# Designing a minibinder for a PilZ domain-containing protein

The target is a PilZ domain-containing protein from Methylobacterium.

Target sequence: MNERRIDERRRKDEAGLIAIDEHTTLPCIIYDISASGVRLILPETALVPDTFILHSACIEGIEVCRVVWRSDETIGATFSRTAA

Starting binder: SRKEALIRGSARWLRKLRRGERSASQVKAYLEGIYIGLKTDEEYEALAEIVAMAEDEPDFIDELLRRLGRAAARTRSRRKKRFFRYLHRRYGRR

This is the structural model for those sequences.
Amino acid sequence: MNERRIDERRRKDEAGLIAIDEHTTLPCIIYDISASGVRLILPETALVPDTFILHSACIEGIEVCRVVWRSDETIGATFSRTAA
Amino acid sequence: SRKEALIRGSARWLRKLRRGERSASQVKAYLEGIYIGLKTDEEYEALAEIVAMAEDEPDFIDELLRRLGRAAARTRSRRKKRFFRYLHRRYGRR
Repeated sequence: MNERRIDERRRKDEAGLIAIDEHTTLPCIIYDISASGVRLILPETALVPDTFILHSACIEGIEVCRVVWRSDETIGATFSRTAA
Repeated sequence: SRKEALIRGSARWLRKLRRGERSASQVKAYLEGIYIGLKTDEEYEALAEIVAMAEDEPDFIDELLRRLGRAAARTRSRRKKRFFRYLHRRYGRR
């Protein structure tokens, strides 16, 4: 019997939506989040524009994000705090 | 096309799931995200095809449908609610 220790502070498996264009979203997973930024996981990071809007599937909210780096399936992005 | 991108990404992650390189929880969350974002006929068609690709994984499908059912209860979209009922009727049990 295996015991698991779960770090309840970690944000994993949270659904998110990335705005690709004005009427299309691309789903993603919010892997972790901090005051300054976010790491996202999705199958094809090349489809994500360098600046994008992130919606949380669990909470009505938006963040304007700027890509800092990307790998095949992971994006590191910072929050742009420019008011809309 | 957006349909092709969703199918391609989902197929890739389903393959990774079978190889142990992606957790079932992550794949289900990703597919829930598709459901939450549904707007166009193309996207509805894509998700229908994606669920069909996993129909030989009944435990995964049962868990996915539970997750989608909660999302369907929250949405005000009658189309999304009808689509969930269609998926549940087709894949939930026989």

The structures and binding effects described here are all computed, not measured.

## The connecting loop and the flanks of the first two helices

The first trial changes binder Arg22 to Tyr, and the predicted effect is neutral. This loop residue trades a salt bridge with target Glu73 for a hydrogen bond and adds contact with target Ile41. Elsewhere, packing is gained and polar contacts are lost, which may balance out. The starting design remains the parent, the best design so far.

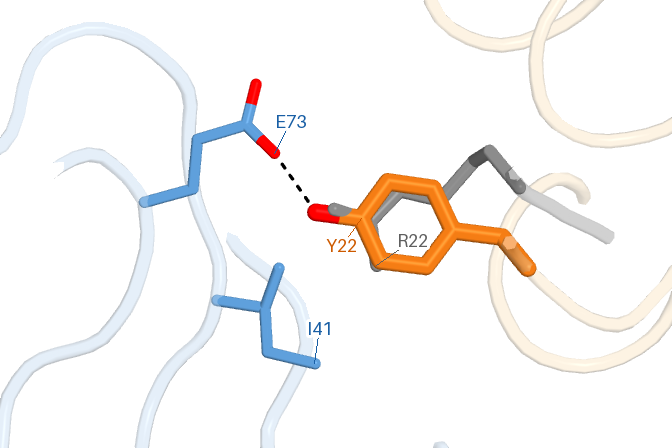
Arg22 to Tyr, with the old side chain in gray, the new one in orange, and target Ile41 and Glu73 in blue. Each close-up shows one of several predicted models, with close polar atoms joined by dashes; a bond that most other predictions lack is treated as absent in the text.

Ala5 to Gly with Gly37 to Arg has a negative predicted effect. Position 5, in helix 1, loses its light contact with target Glu44 and Leu47, while Arg37, in helix 2, lies against target Leu17. Glycine may weaken the helix, or a charge may suit that leucine poorly, but the pair cannot be separated.

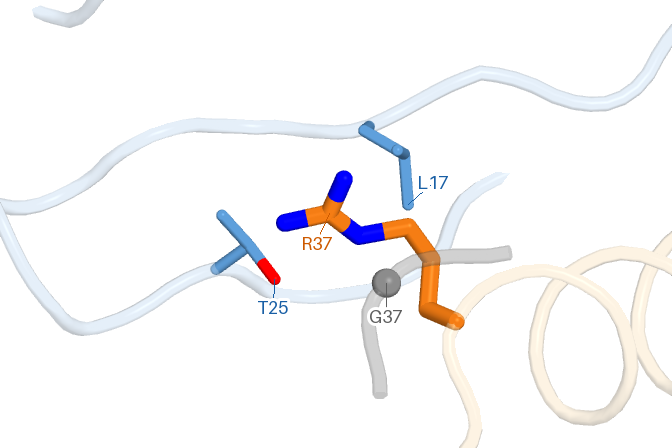
Gly37 to Arg, beside target Leu17 and Thr25.

With Leu6 to Phe and Ile34 to His, the design is less likely to bind, by the model. These positions meet target Pro27 from helices 1 and 2, both before and after mutation. The proline ring may prefer aliphatic neighbors to a bulkier phenyl or a polar imidazole.

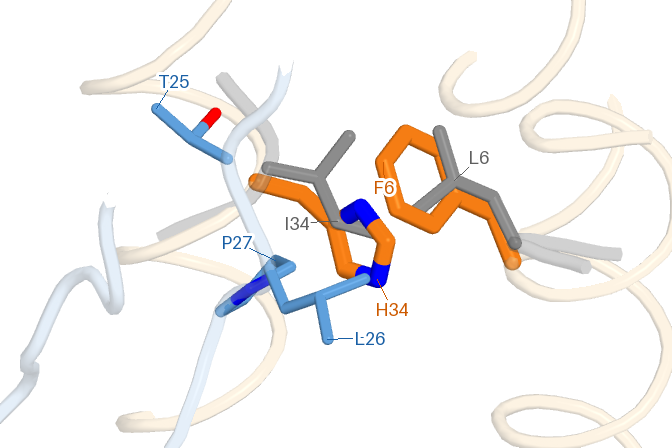
Leu6 to Phe and Ile34 to His, with target Thr25, Leu26 and Pro27.

Next come Ala5 to Leu and Glu55 to Arg, and the predicted effect is positive. The longer side chain at position 5 reaches target Leu26 and Leu47, whereas loop position 55 makes no lasting target contact with either charge. Hydrophobic packing is a plausible explanation, though neither mutation is tested alone. Both enter the parent.

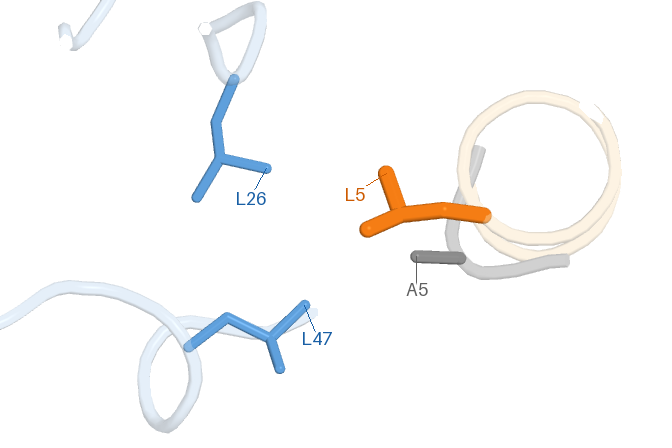
Ala5 to Leu, beside target Leu26 and Leu47.

## Around target Pro27 and Ile29

For Gln26 to Val with Gly33 to Leu, the predicted effect is strongly negative. In the parent's helix 2, Gln26 rests on target Ile29, and Gly33 skims target Ala15, Gly16, Leu17 and Pro27. The mutant cannot be placed reliably, so there are no new contacts to read. Leucine may be too large where the helix runs so close, although valine could also contribute.

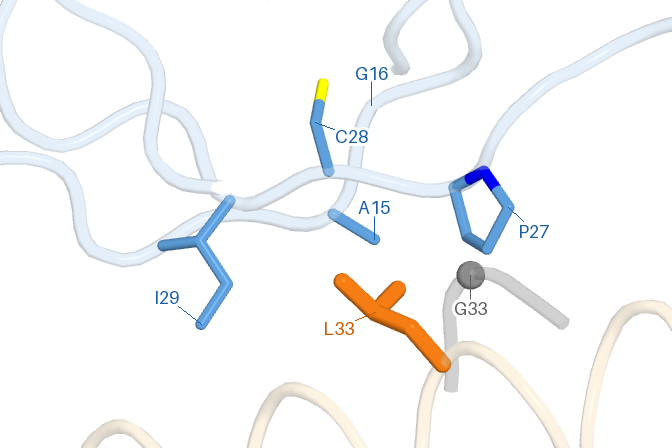
Gly33 to Leu, with target Ala15, Gly16, Pro27, Cys28 and Ile29.

Gly33 to Ala alone makes the design more likely to bind, by the model. The added methyl group turns glancing contact into packing against target Ala15 and Pro27. It probably fills a shallow gap, and alanine also favors a helix more than glycine does. Ala33 is carried forward.

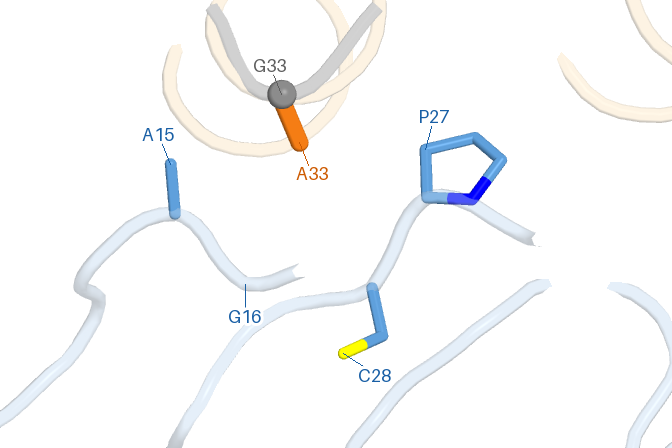
Gly33 to Ala, with target Ala15, Gly16, Pro27 and Cys28.

Pairing Trp13 to Phe with Ile36 to Glu gives a positive predicted effect. In helix 1, the smaller ring keeps target Ile29, Leu42 and Pro43 but gives up Ile41 and Glu73, including the hydrogen bond to the latter. Position 36, which brushes target Ala15 and Leu17 as isoleucine, now grazes only Leu17. Elsewhere, binder Tyr30 gains contact with target Cys28, and binder Arg67 forms a salt bridge with target Glu14. The local losses do not explain the gain, so the binder may be settling differently overall. Both mutations join the parent.

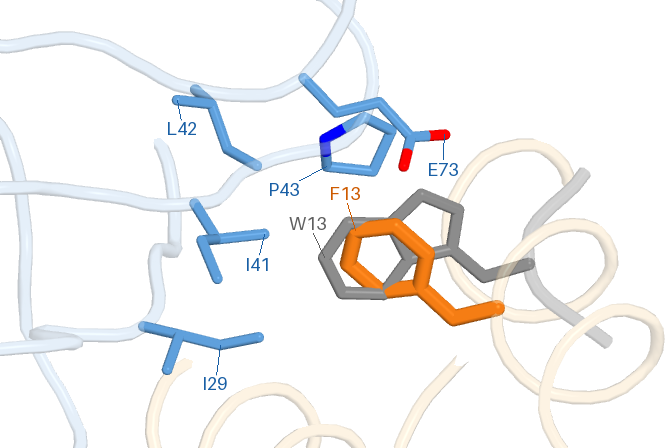
Trp13 to Phe, among target Ile29, Ile41, Leu42, Pro43 and Glu73.

Lys39 to Ala leaves the prediction essentially unchanged. This loop lysine only brushes target His23, and alanine makes no stable contact, so there seems little to lose. The parent keeps lysine.

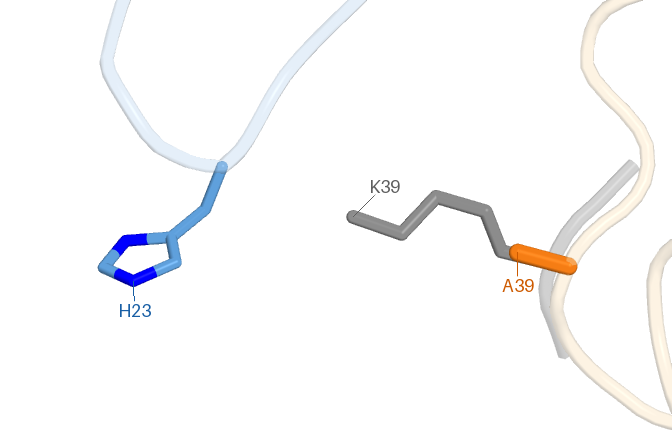
Lys39 to Ala, near target His23.

## The face of helix 2 and the edge of helix 1

Tyr30 to Val with Glu32 to Ile makes binding far less likely, by the model. The parent's Tyr30 spans target Pro27, Cys28, Ile29 and Pro43, while its Glu32 touches target Ala15 near the like charge of Glu14. No dependable binding arrangement emerges for the mutant. Valine probably cannot cover the ring's broad footprint, and two beta-branched residues may also strain the helix.

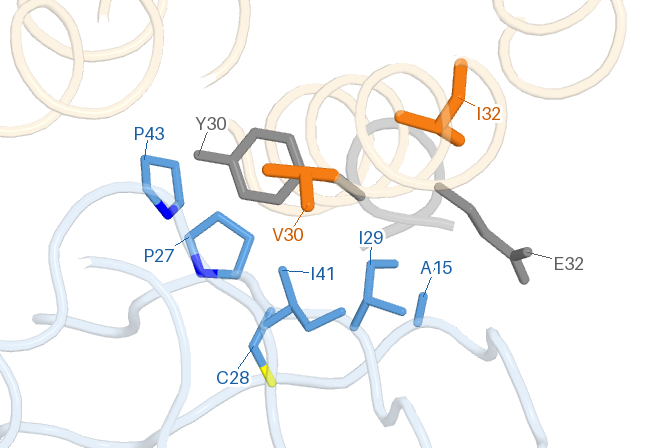
Tyr30 to Val and Glu32 to Ile, with target Ala15, Pro27, Cys28, Ile29, Ile41 and Pro43.

The predicted effect of Leu5 to Phe is neutral. In the current parent, Leu5 only grazes target Leu26, Glu44 and Leu47. Phenylalanine sits more firmly on both leucines, but binder Arg8 loses its salt bridge to target Glu44, perhaps cancelling the benefit. Leu5 stays.

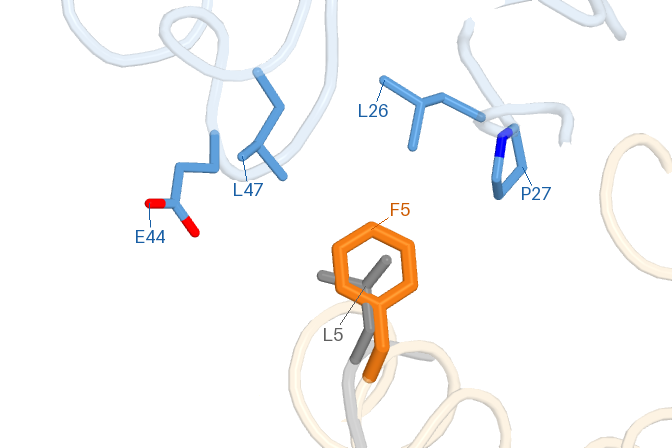
Leu5 to Phe, with target Leu26, Pro27, Glu44 and Leu47.

Combining Tyr30 to Val with Arg74 to Tyr has a strongly negative predicted effect. Again the complex is too uncertain to interpret. Binder Arg74, in helix 4, has only a marginal contact with target Ala57 in the parent. Two large setbacks now share Val30, which points to the missing ring, although neither trial isolates it.

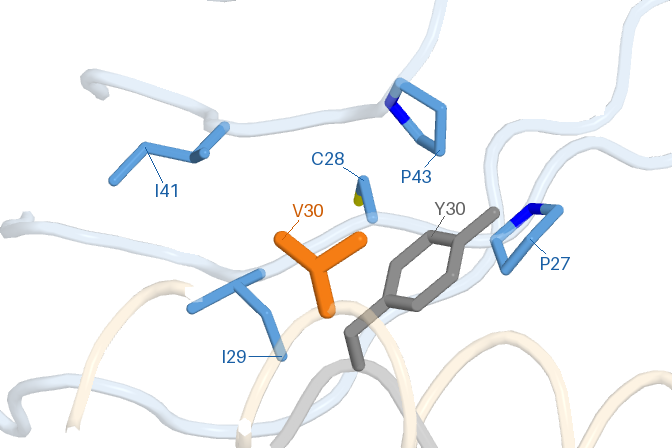
Tyr30 to Val, with target Pro27, Cys28, Ile29, Ile41 and Pro43.

## The acidic rim and neighboring hydrophobic patches

With Arg22 to His and Ile34 to Val, the design is about as likely to bind, by the model. Histidine replaces the salt bridge to target Glu73 with a hydrogen bond, and valine still meets target Pro27. A polar partner and a smaller aliphatic group appear adequate, but neither is adopted.

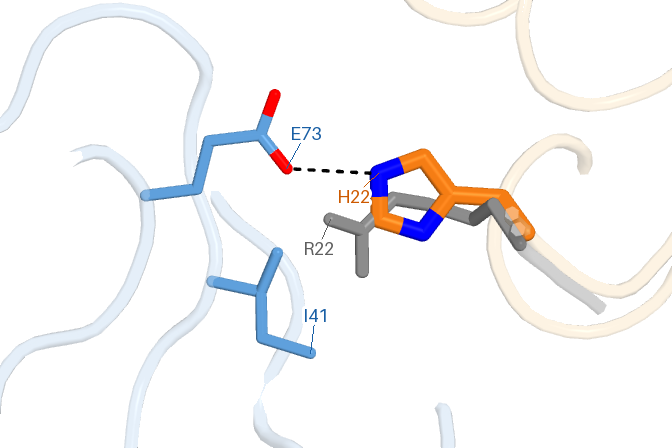
Arg22 to His, beside target Ile41 and Glu73.

For Ala29 to Glu, the predicted effect is negative. The alanine in helix 2 lies against target Glu14 and Ile29. Glutamate keeps both, reaches target Asp13 and hydrogen-bonds to the backbone of target Ala15. However, binder Ser25 loses its hold on target Asp13, and binder Phe13 leaves target Ile29. A larger, acidic side chain beside two target acids probably disturbs more than it adds.

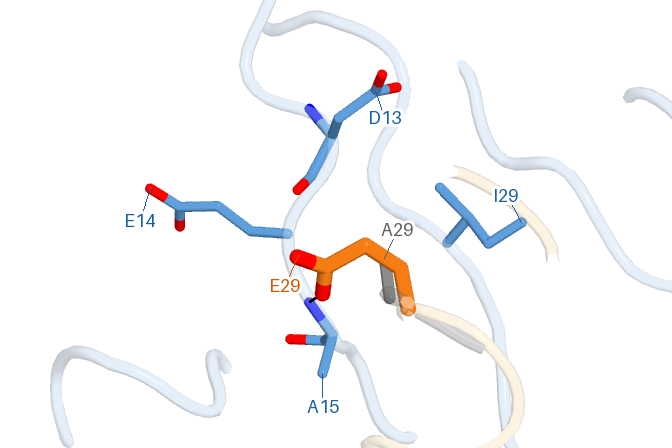
Ala29 to Glu, with target Asp13, Glu14, Ala15 and Ile29.

Phe13 to Met with Glu32 to Tyr makes no appreciable difference to the prediction. Methionine retains target Ile29 and Leu42 but loses Pro43. Tyrosine keeps target Ala15 and removes the like charge near Glu14, while binder Arg67 loses its hydrogen bond to the backbone of target Asp13. These changes may offset one another, and the parent stands.

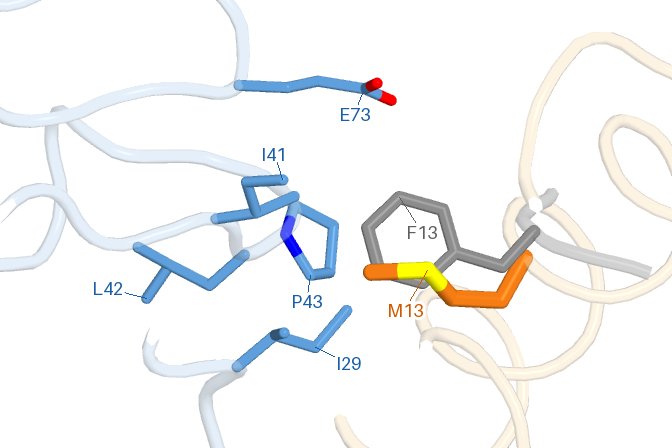
Phe13 to Met, among target Ile29, Ile41, Leu42, Pro43 and Glu73.

Arg8 to His and Glu32 to Met together have a neutral predicted effect. Helix 1 loses its salt bridge to target Glu44, and methionine only skims target Ala15. Binder Arg67 again loses its backbone hydrogen bond. Relief of repulsion near target Glu14 may compensate, or these contacts may matter little. Neither mutation is kept.

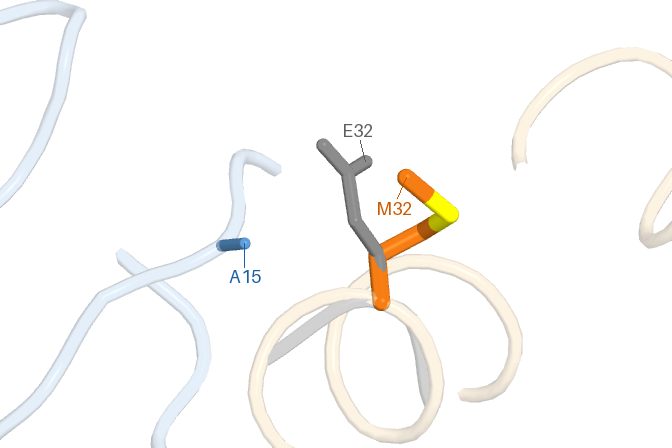
Glu32 to Met, beside target Ala15.

After Leu5 to Asn and Arg22 to Phe, binding is about equally likely, by the model. Asparagine makes no persistent contact, and phenylalanine exchanges the salt bridge with target Glu73 for packing on target Ile41. This suggests that neither original side chain is essential in this parent, which stays as it is.

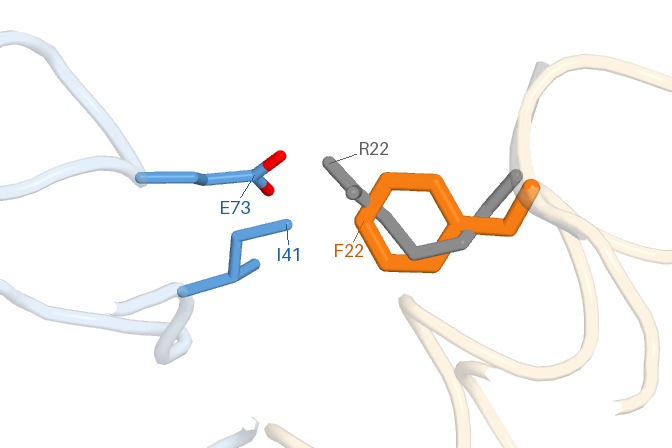
Arg22 to Phe, beside target Ile41 and Glu73.

Leu5 to Phe with Glu36 to Arg is neutral in its predicted effect. The ring again covers target Leu26 and Leu47. Arginine extends position 36's faint contact from target Leu17 to Ala15, Ser56 and Ala57, and this peripheral site seems to accept either charge. The parent is retained.

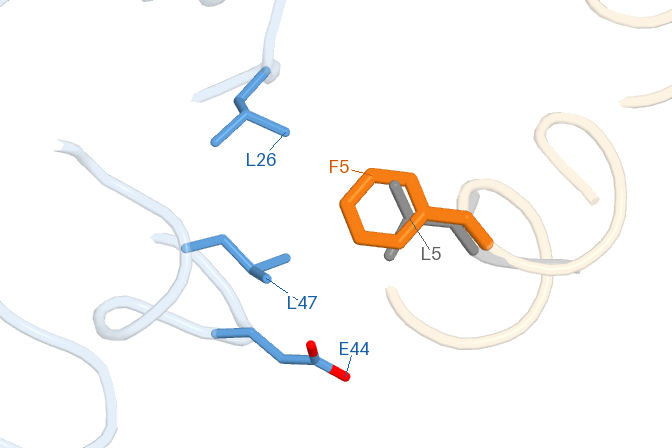
Leu5 to Phe, with target Leu26, Glu44 and Leu47.

## The whole interface

The best design carries Ala5 to Leu, Trp13 to Phe, Gly33 to Ala, Ile36 to Glu and Glu55 to Arg. By the model, it is far more likely to bind than the starting design, and its interface is predicted with confidence.

Final binder: SRKELLIRGSARFLRKLRRGERSASQVKAYLEAIYEGLKTDEEYEALAEIVAMARDEPDFIDELLRRLGRAAARTRSRRKKRFFRYLHRRYGRR

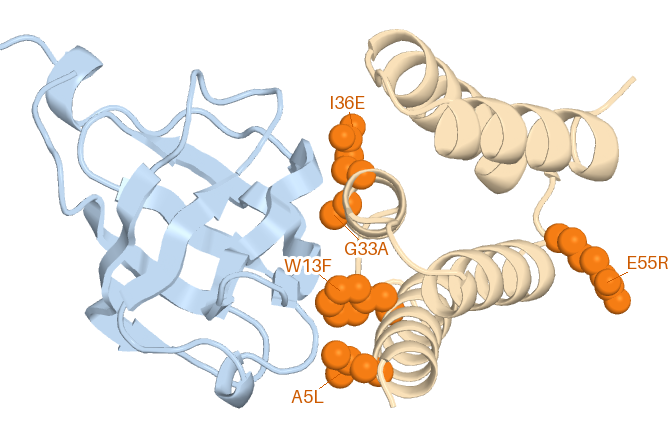
The final complex, with the target in pale blue, the binder in pale orange and the side chains that differ from the start as orange spheres.

The predictions favor a hydrophobic core over target Pro27, Ile29, Leu42 and Pro43. On the binder, that means a broad ring such as tyrosine at 30, phenylalanine or perhaps methionine at 13, and aliphatic side chains at 6 and 34. Alanine suits the close approaches at 29 and 33, and Ala33 is the only improvement traced to a single mutation.

Around this core, the favored design meets target acids with polar or basic groups: binder Arg12 and Lys16 pair with target Glu73, binder Ser25 with target Asp13, and binder Arg67 with target Glu14. These residues are not themselves varied. Binder positions 5, 8, 22, 32, 36 and 39 tolerate some variety.

The predictions argue against an acid at 29 and, on the less direct evidence of paired mutations, against valine at 30, a bulky residue at 33, and rings at 6 and 34 together.